# Shaping a minibinder against 4-hydroxy-tetrahydrodipicolinate reductase

A phenylalanine on a loop marks this site on 4-hydroxy-tetrahydrodipicolinate reductase from the Bacteroidota/Chlorobiota group, amid other loops rich in glycine and charged residues. The binder is a helical protein of 89 residues.

Target sequence: MNSSLPKIAIVGYGSMGREIEKAAIRRGFKVTDIFEIDNPIDERQKYNFDVAIDFTFPDSVIENIRKLSILRKNIVIGTTGWDAHTEEIKKYVKAHDIGLVYGSNFSVGMQMFFRIVEQTSKLLDKIENYDVSVHEIHHTRKKDSPSGTAKSLAEIILKNVNRKKKILEETVHGSIAPDMLHVTSSRVGEVTGTHTIMLDSDADSIELIHRAKNRSGFAHGALLATEWIQGKKGFHDFKDVMSDLWNKV

Starting binder: MGSEEELKELLEEVRELFKDYMGKEELEEFMEKLVEIYEEAKRKGDIEEGKRLMLRLVYDMLDEYRDLDDEDFIKAASELMKLVRDFFN

Here is the predicted structure of the unmutated complex.
Amino acid sequence: MNSSLPKIAIVGYGSMGREIEKAAIRRGFKVTDIFEIDNPIDERQKYNFDVAIDFTFPDSVIENIRKLSILRKNIVIGTTGWDAHTEEIKKYVKAHDIGLVYGSNFSVGMQMFFRIVEQTSKLLDKIENYDVSVHEIHHTRKKDSPSGTAKSLAEIILKNVNRKKKILEETVHGSIAPDMLHVTSSRVGEVTGTHTIMLDSDADSIELIHRAKNRSGFAHGALLATEWIQGKKGFHDFKDVMSDLWNKV
Amino acid sequence: MGSEEELKELLEEVRELFKDYMGKEELEEFMEKLVEIYEEAKRKGDIEEGKRLMLRLVYDMLDEYRDLDDEDFIKAASELMKLVRDFFN
């Protein structure tokens, strides 16, 4: 097995870039370059990294990808908000024959949680005496409700549990029809994010809980993608990367 | 570099985009720092340094409030970055 880890560059040195650096060093990666406003990527220079990991913003990520593509470096993109430029990015990837992994959620723990909920949902479809609900808790500054993650979890349940037909997101002041999936939200203090799937029957209850502690989960996912893209080319979604790895378990 | 009137327009957009993400006092402090950078850049005639410092301040603020699971935040961040770059063009 290849024991040589790719050398990495970090693009964007905010809190996420610092988490990536910290996780990379702990896992034995060499971080050869850190690119940020005061040290921009220069596509005319020669660099000694194999993969660049970008956690910046939509305004800068397209130009970063263009430059990295010219440099013929593989790319891991945690930056979102560039959907309108997808075809342009695919052209850079193809033209320069590089590998790129993108994702809106590089949390390995959350990706595992999605898989657990999917498998649990398939069982629930066959075990009809259990009801199911979704609850999420976030800090008071979070504007969207329910969270995007809670909506994703709810969609997994709706897809796999036939007796659930639609999502109910509101506080209910009466009874709930059996075919509704109740998805509820709380906003309190500084909670980083907790998602709970509650299964309940007349005999027992089961709770599946994911608690985000910090952003380190995203860093681990980005590094996993960095290892995965070695020797590969093309434009890849992190969800497919995770599916690929799980199919080998 | 934009005018003082264009700076006031930029600051109003910052307020509208981020009033639901930042506390009132924090938002005013951020906007005051933007003004300070503009005034210093104008006084020294150093437009590129002003642009660099303003983008740095904006990136640090966006990074602090980043919510990867919030599409509305991502759209607001994209708009702010565009406004700042346009201000210096």
């Amino acid at each position: 097995m290849n024991s040589s880890l790719p050398k990495i560059a970090i693009v964007g040195y905010g809190s996420m870039g610092r988490e990536i650096e910290k996780a990379a060093i702990r896992r034995g990666f060499k971080v050869t370059d850190i690119f940020e406003i005061d040290n921009p990527i220069d596509e005319r220079q020669k660099y000694n990294f194999d993969v660049a990991i970008d956690f910046t913003f939509p305004d800068s990520v397209i130009e970063n990808i263009r430059k990295l593509s010219i440099l013929r470096k593989n790319i891991v993109i945690g930056t979102t908000g560039w959907d309108a430029h997808t075809e342009e990015i695919k052209k850079y990837v193809k033209a320069h024959d590089i590998g790129l992994v993108y994702g809106s959620n590089f949390s390995v723990g959350m990706q595992m949680f999605f898989r657990i909920v999917e498998q649990t949902s398939k069982l629930l479809d066959k075990i009809e005496n259990y009801d199911v609900s979704v609850h999420e808790i976030h800090h008071t500054r979070k504007k969207d409700s329910p969270s995007g993650t809670a909506k994703s979890l709810a969609e997994i349940i709706l897809k796999n549990v036939n007796r659930k037909k639609k999502i109910l997101e509101e506080t209910v002041h009466g009874s709930i029809a059996p075919d509704m999936l109740h998805v509820t939200s709380s906003r309190v203090g500084e909670v980083t994010g907790t998602h709970t799937i509650m299964l309940d029957s007349d005999a027992d209850s089961i709770e599946l809980i994911h608690r985000a502690k910090n952003r380190s989960g995203f860093a681990h996912g980005a590094l996993l993608a960095t290892e995965w893209i070695q020797g590969k080319k093309g434009f890849h979604d992190f969800k497919d990367v995770m599916s690929d790895l799980w199919n080998k378990v | 570099m934009g005018s003082e009137e264009e700076l006031k327009e930029l600051l109003e957009e910052v307020r509208e985009l981020f009033k639901d993400y930042m506390g009132k006092e924090e938002l005013e402090e951020f906007m005051e720092k933007l003004v300070e950078i503009y005034e210093e850049a104008k006084r020294k005639g150093d437009i590129e340094e002003g642009k660099r410092l303003m983008l740095r301040l904006v990136y640090d603020m966006l990074d602090e409030y980043r919510d990867l699971d919030d599409e509305d935040f991502i759209k607001a961040a994209s708009e702010l970055m565009k406004l700042v770059r346009d201000f210096f063009n």

Every structure and effect on binding described here comes from computation, not experiment. Each step modifies the best design so far, called the reference, and is compared with it.

## E71Y

The binder's Glu71, in helix 4, has no lasting contact with the target. How is predicted binding affected by E71Y?

It isn't, really. The tyrosine only grazes the target's Asp144, and the starting design remains the reference.

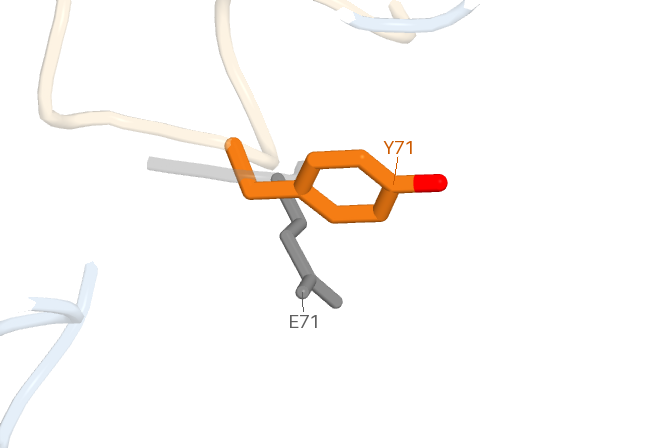
E71Y, with the old side chain gray and the new one orange; target residues, blue in close-ups, are too distant to appear here. Dashes in these pictures mark polar contacts in a single prediction; a bond that most other predictions lack is treated as absent in the text.

## R56K

The binder's Arg56, in helix 3, forms salt bridges with the target's Glu36 and Asp38. How does R56K fare against the reference?

It is predicted to fare about equally and is not kept. Lysine preserves both bridges and adds contact with the target's Ile37, suggesting that either positive side chain serves.

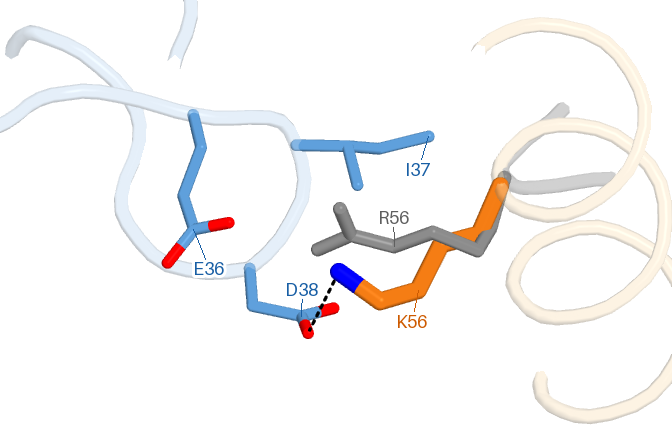
R56K with the target's Glu36, Ile37 and Asp38.

## S78G

The binder's Ser78, in helix 4, rests against the target's Pro58. What does S78G do to the computed favourability of binding?

It goes up, making this the reference. Glycine only skims target residues Phe57 to Asp59, while the binder's Leu55 and Leu68 now reach the target's Ile37 and Met16, respectively. Removing the side chain may let the binder settle more snugly.

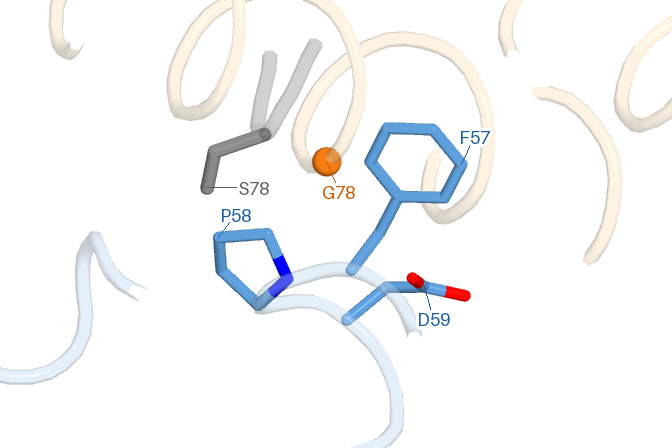
S78G with the target's Phe57, Pro58 and Asp59.

## D67E

Asp67, in the binder's loop, pairs with the target's Lys142 but lies near its like-charged Asp144. After D67E, how well is the binder expected to bind?

Probably less well, so aspartate stays. The longer glutamate pairs with the target's Arg215 instead, and the binder's Leu68 leaves the target's Met16, Phe55 and Phe218. That lost hydrophobic packing is a plausible cause.

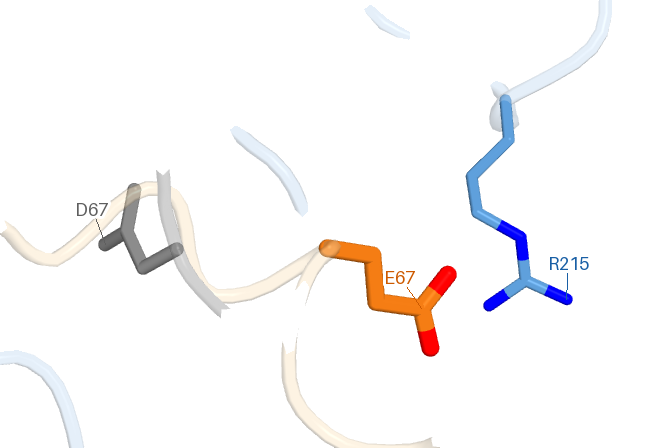
D67E with the target's Arg215, the old binder overlaid on the new pose.

## E71Y and D72E

In binder helix 4, Glu71 now lies near the target's like-charged Asp83, while Asp72 has no steady partner. How do E71Y and D72E together affect predicted binding?

Positively, and both join the reference. Tyr71 meets the target's Gly148, Glu72 lies against its Lys143 and Asp144, and repulsion between the binder's loop and that aspartate appears to ease. E71Y alone was neutral on an earlier design and D72E is untested alone, so neither can claim the credit.

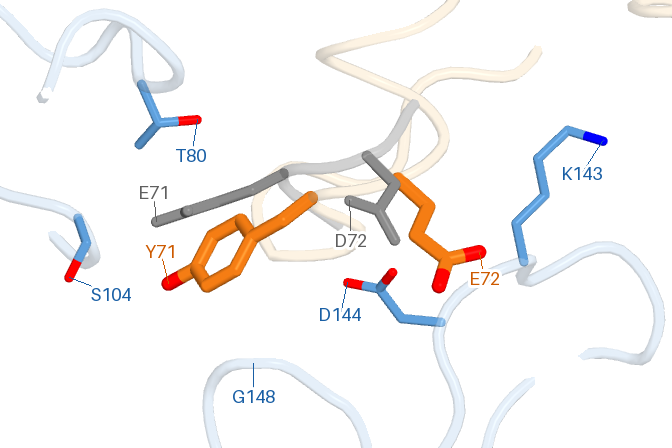
E71Y and D72E with the target's Thr80, Ser104, Lys143, Asp144 and Gly148.

## L68F

The binder's loop residue Leu68 nestles against the target's Met16, Phe55 and Phe218. How does L68F compare with the reference?

It is predicted to fare worse and is dropped. Phenylalanine keeps those partners and adds the target's Arg215, so the contacts do not explain the decline.

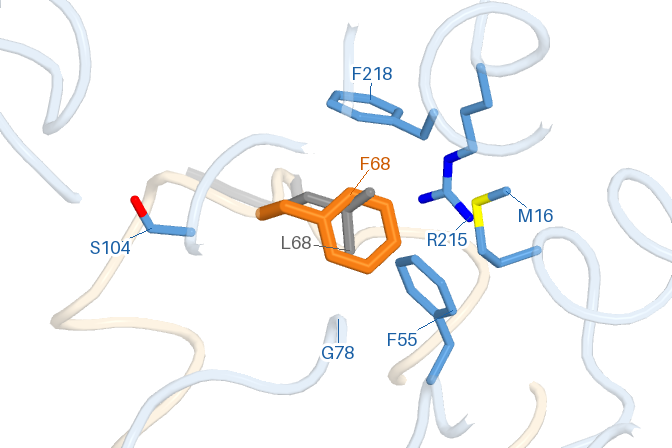
L68F with the target's Met16, Phe55, Gly78, Ser104, Arg215 and Phe218.

## R56W and I74E

The binder's Arg56 bridges to the target's Glu36 and Asp38, and Ile74 in binder helix 4 touches the target's Pro58. How does the computed favourability of binding respond to R56W with I74E?

It falls sharply, and neither is kept. The salt bridges vanish, and both new side chains make only glancing contact. Lost charge pairing, an acid in place of a hydrophobic contact, or both could be responsible.

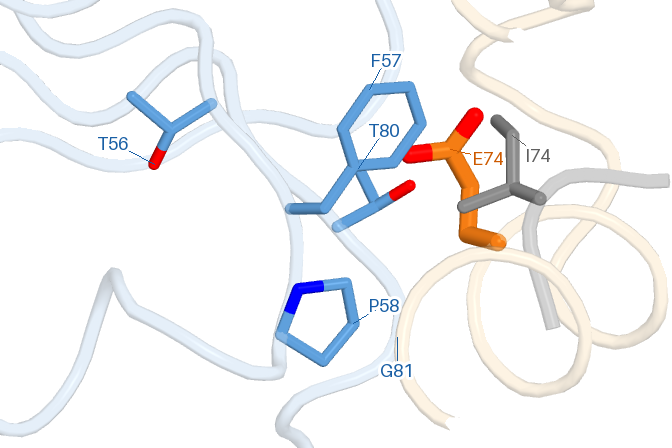
I74E with the target's Thr56, Phe57, Pro58, Thr80 and Gly81.

## L55R and A77I

The binder's Leu55 (helix 3) and Ala77 (helix 4) sit against the target's Ile37 and Phe57, respectively. After L55R and A77I, how well is it expected to bind?

Probably far less well, so the reference stands. Each replacement scarcely touches the old partner, and the binder's Arg66 loses its contact with the target's Phe57. Charge may suit the first spot poorly, or bulk the second; this step cannot separate them.

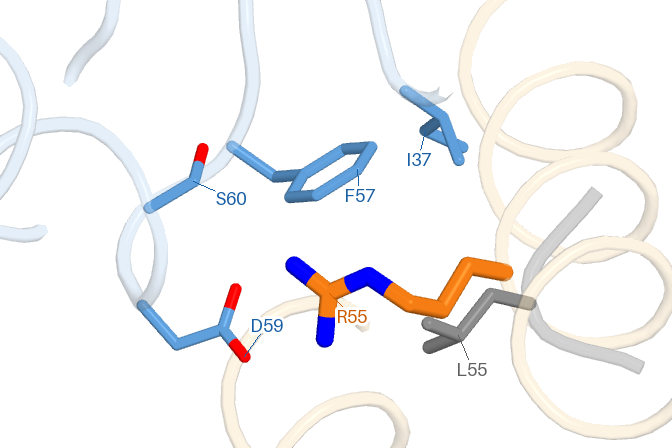
L55R with the target's Ile37, Phe57, Asp59 and Ser60.

## R56A

How is predicted binding affected by R56A alone, at the binder arginine that pairs with the target's Glu36 and Asp38?

Very negatively, so arginine stays. Alanine makes neither bridge and only brushes the target's Ile37. Since lysine is tolerated and the tryptophan-containing variant is not, positive charge is probably what matters here.

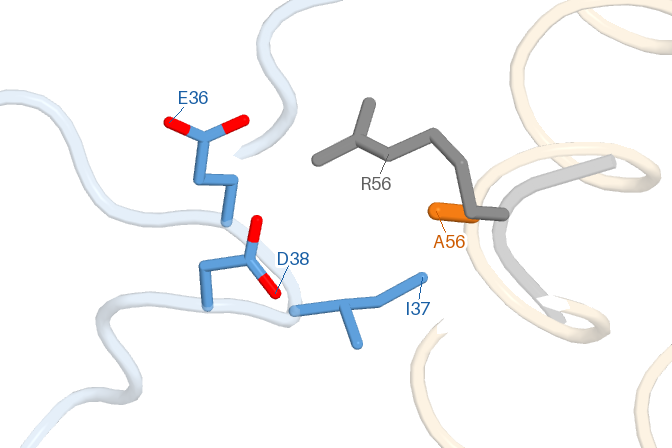
R56A with the target's Glu36, Ile37 and Asp38.

## Y59V

The binder's Tyr59, in helix 3, lies across the target's Ile37 and Phe57. How does the Y59V variant fare?

Worse than the reference, by prediction, and it is set aside. Valine holds the target's Ile37 but loses Phe57, probably because it is too short to span both.

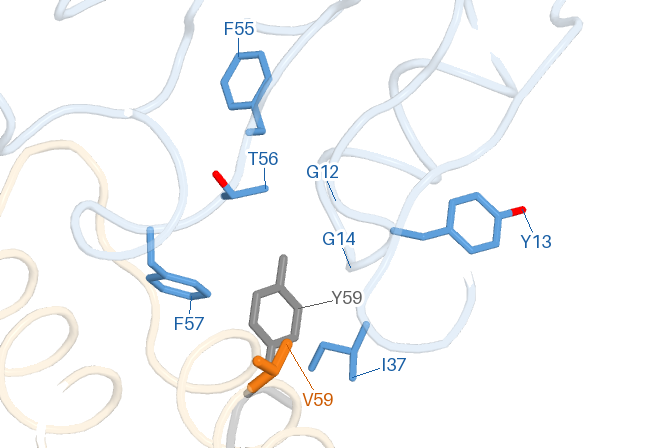
Y59V with the target's Gly12, Tyr13, Gly14, Ile37, Phe55, Thr56 and Phe57.

## Y59W

What happens to the computed favourability of binding when Y59W replaces that same tyrosine on the target's Ile37 and Phe57?

It goes up, and this becomes the reference. Tryptophan keeps both contacts and extends over the target's Gly12, Tyr13 and Gly14. Glycines leave backbone accessible to a broad, flat ring, which may explain why tryptophan beats tyrosine and valine trails both.

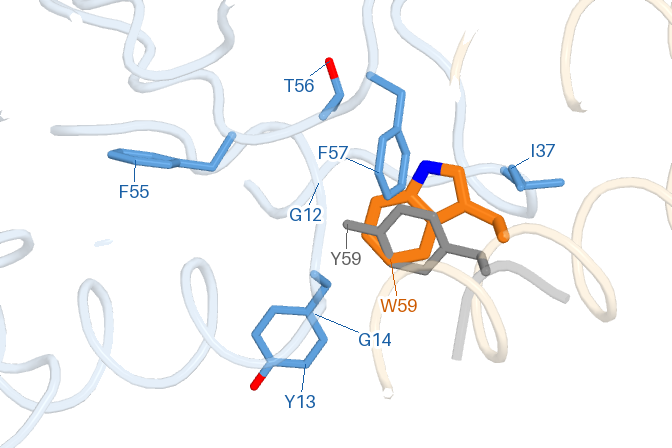
Y59W with the target's Gly12, Tyr13, Gly14, Ile37, Phe55, Thr56 and Phe57.

## M81E

The binder's Met81, in helix 4, leans on the target's Asp59. After M81E, how well is the design expected to bind?

Probably less well, so methionine remains. Glutamate touches the target's Phe57 and hydrogen-bonds to its Ser60 and the backbone of its Asp59 and Ser60. The cost of stripping water from an acid beside another acid may outweigh those bonds.

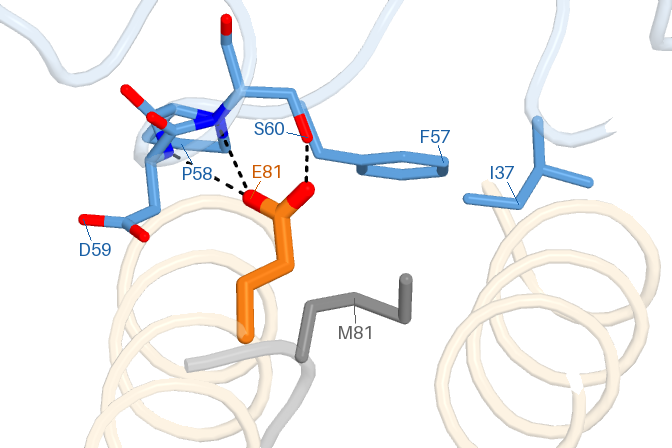
M81E with the target's Ile37, Phe57, Pro58, Asp59 and Ser60.

## R52A and L62I

In binder helix 3, Arg52 forms a salt bridge with the target's Asp38, and Leu62 contacts the target's Phe57. How does a variant with R52A and L62I fare?

It is predicted to fare far worse, and both substitutions are discarded. Alanine gives up the bridge, while isoleucine still meets the target's Phe57. The missing charge is the likelier cause, though neither change is tested alone.

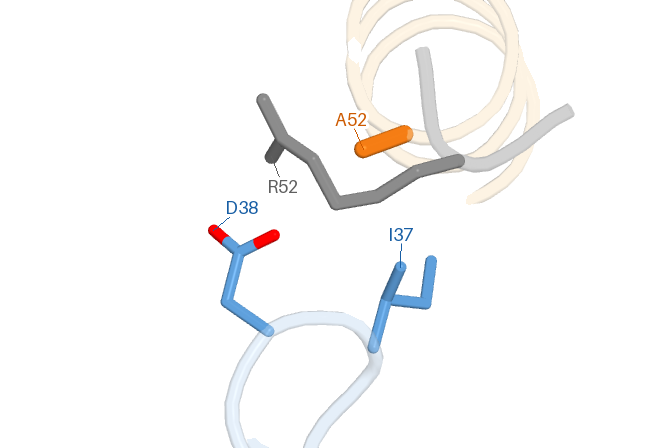
R52A with the target's Ile37 and Asp38.

## L68P and G78S

The binder's Leu68 contacts the target's Met16, Phe55 and Phe218, while binder Gly78 hardly touches the target loop around Pro58. How do L68P and G78S change the computed favourability of binding?

It goes down, leaving the reference unchanged. Of leucine's partners, proline keeps only Phe218, and serine returns to the target's Pro58. New hydrogen bonds to the target's Thr80 and Asp59 apparently cannot offset the reduced packing, the reversal of S78G, or both.

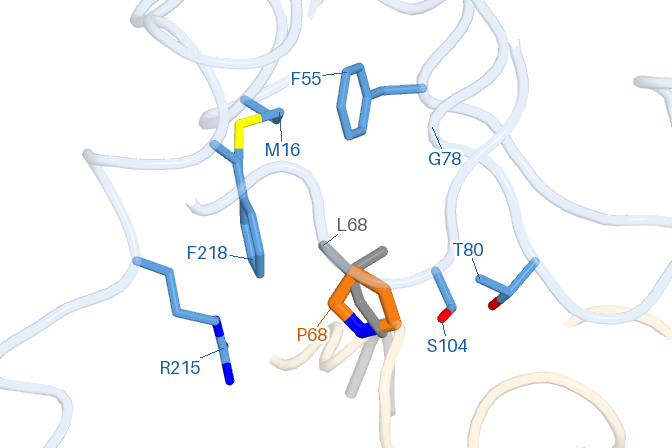
L68P with the target's Met16, Phe55, Gly78, Thr80, Ser104, Arg215 and Phe218.

## A77Y

The binder's Ala77 sits against the target's Phe57. How is predicted binding affected by A77Y?

Very negatively, so alanine stays. Tyrosine makes little contact with that ring, the binder's Leu62 loses it, and binder Trp59 leaves the target's Ile37. As with the variant containing A77I, there is probably too little room for bulk.

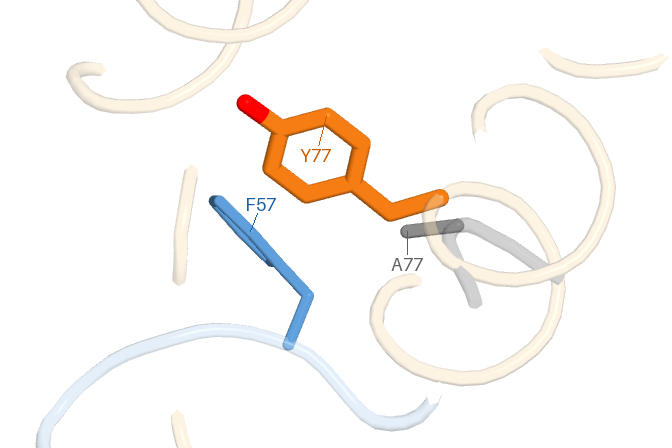
A77Y with the target's Phe57.

## What does this target want from a binder?

The best design carries Y59W, E71Y, D72E and S78G. It is predicted to bind far better than the start, with a confidently modelled interface.

Final binder: MGSEEELKELLEEVRELFKDYMGKEELEEFMEKLVEIYEEAKRKGDIEEGKRLMLRLVWDMLDEYRDLDDYEFIKAAGELMKLVRDFFN

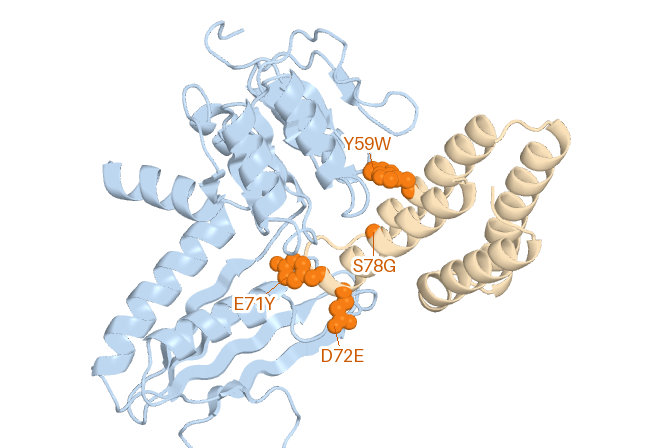
The final complex, with the target pale blue, the binder pale orange and side chains that differ from the start as orange spheres.

On binder helix 3, the predictions favor positive charge at position 56, and probably 52, facing the target's Asp38. They also favor a broad aromatic at 59, covering the target's glycine-rich loop, Ile37 and Phe57.

In the binder's loop, they prefer aspartate at 67 for the target's Lys142, and leucine at 68 for its Met16, Phe55 and Phe218. The binder's Asp63, Arg66 and Asp69 hydrogen-bond to the target's backbone, though no step varies them.

On binder helix 4, they favor very small residues at 77 and 78, beside the target's Phe57 and Pro58. Tyr71 and Glu72 help as a pair, and nonpolar side chains seem to suit 81 and possibly 74.

The predictions argue against removing the positive charges, shrinking position 59, enlarging 68 or 77, lengthening the acid at 67, or placing an acid beside the target's Asp59, even where the change adds contacts.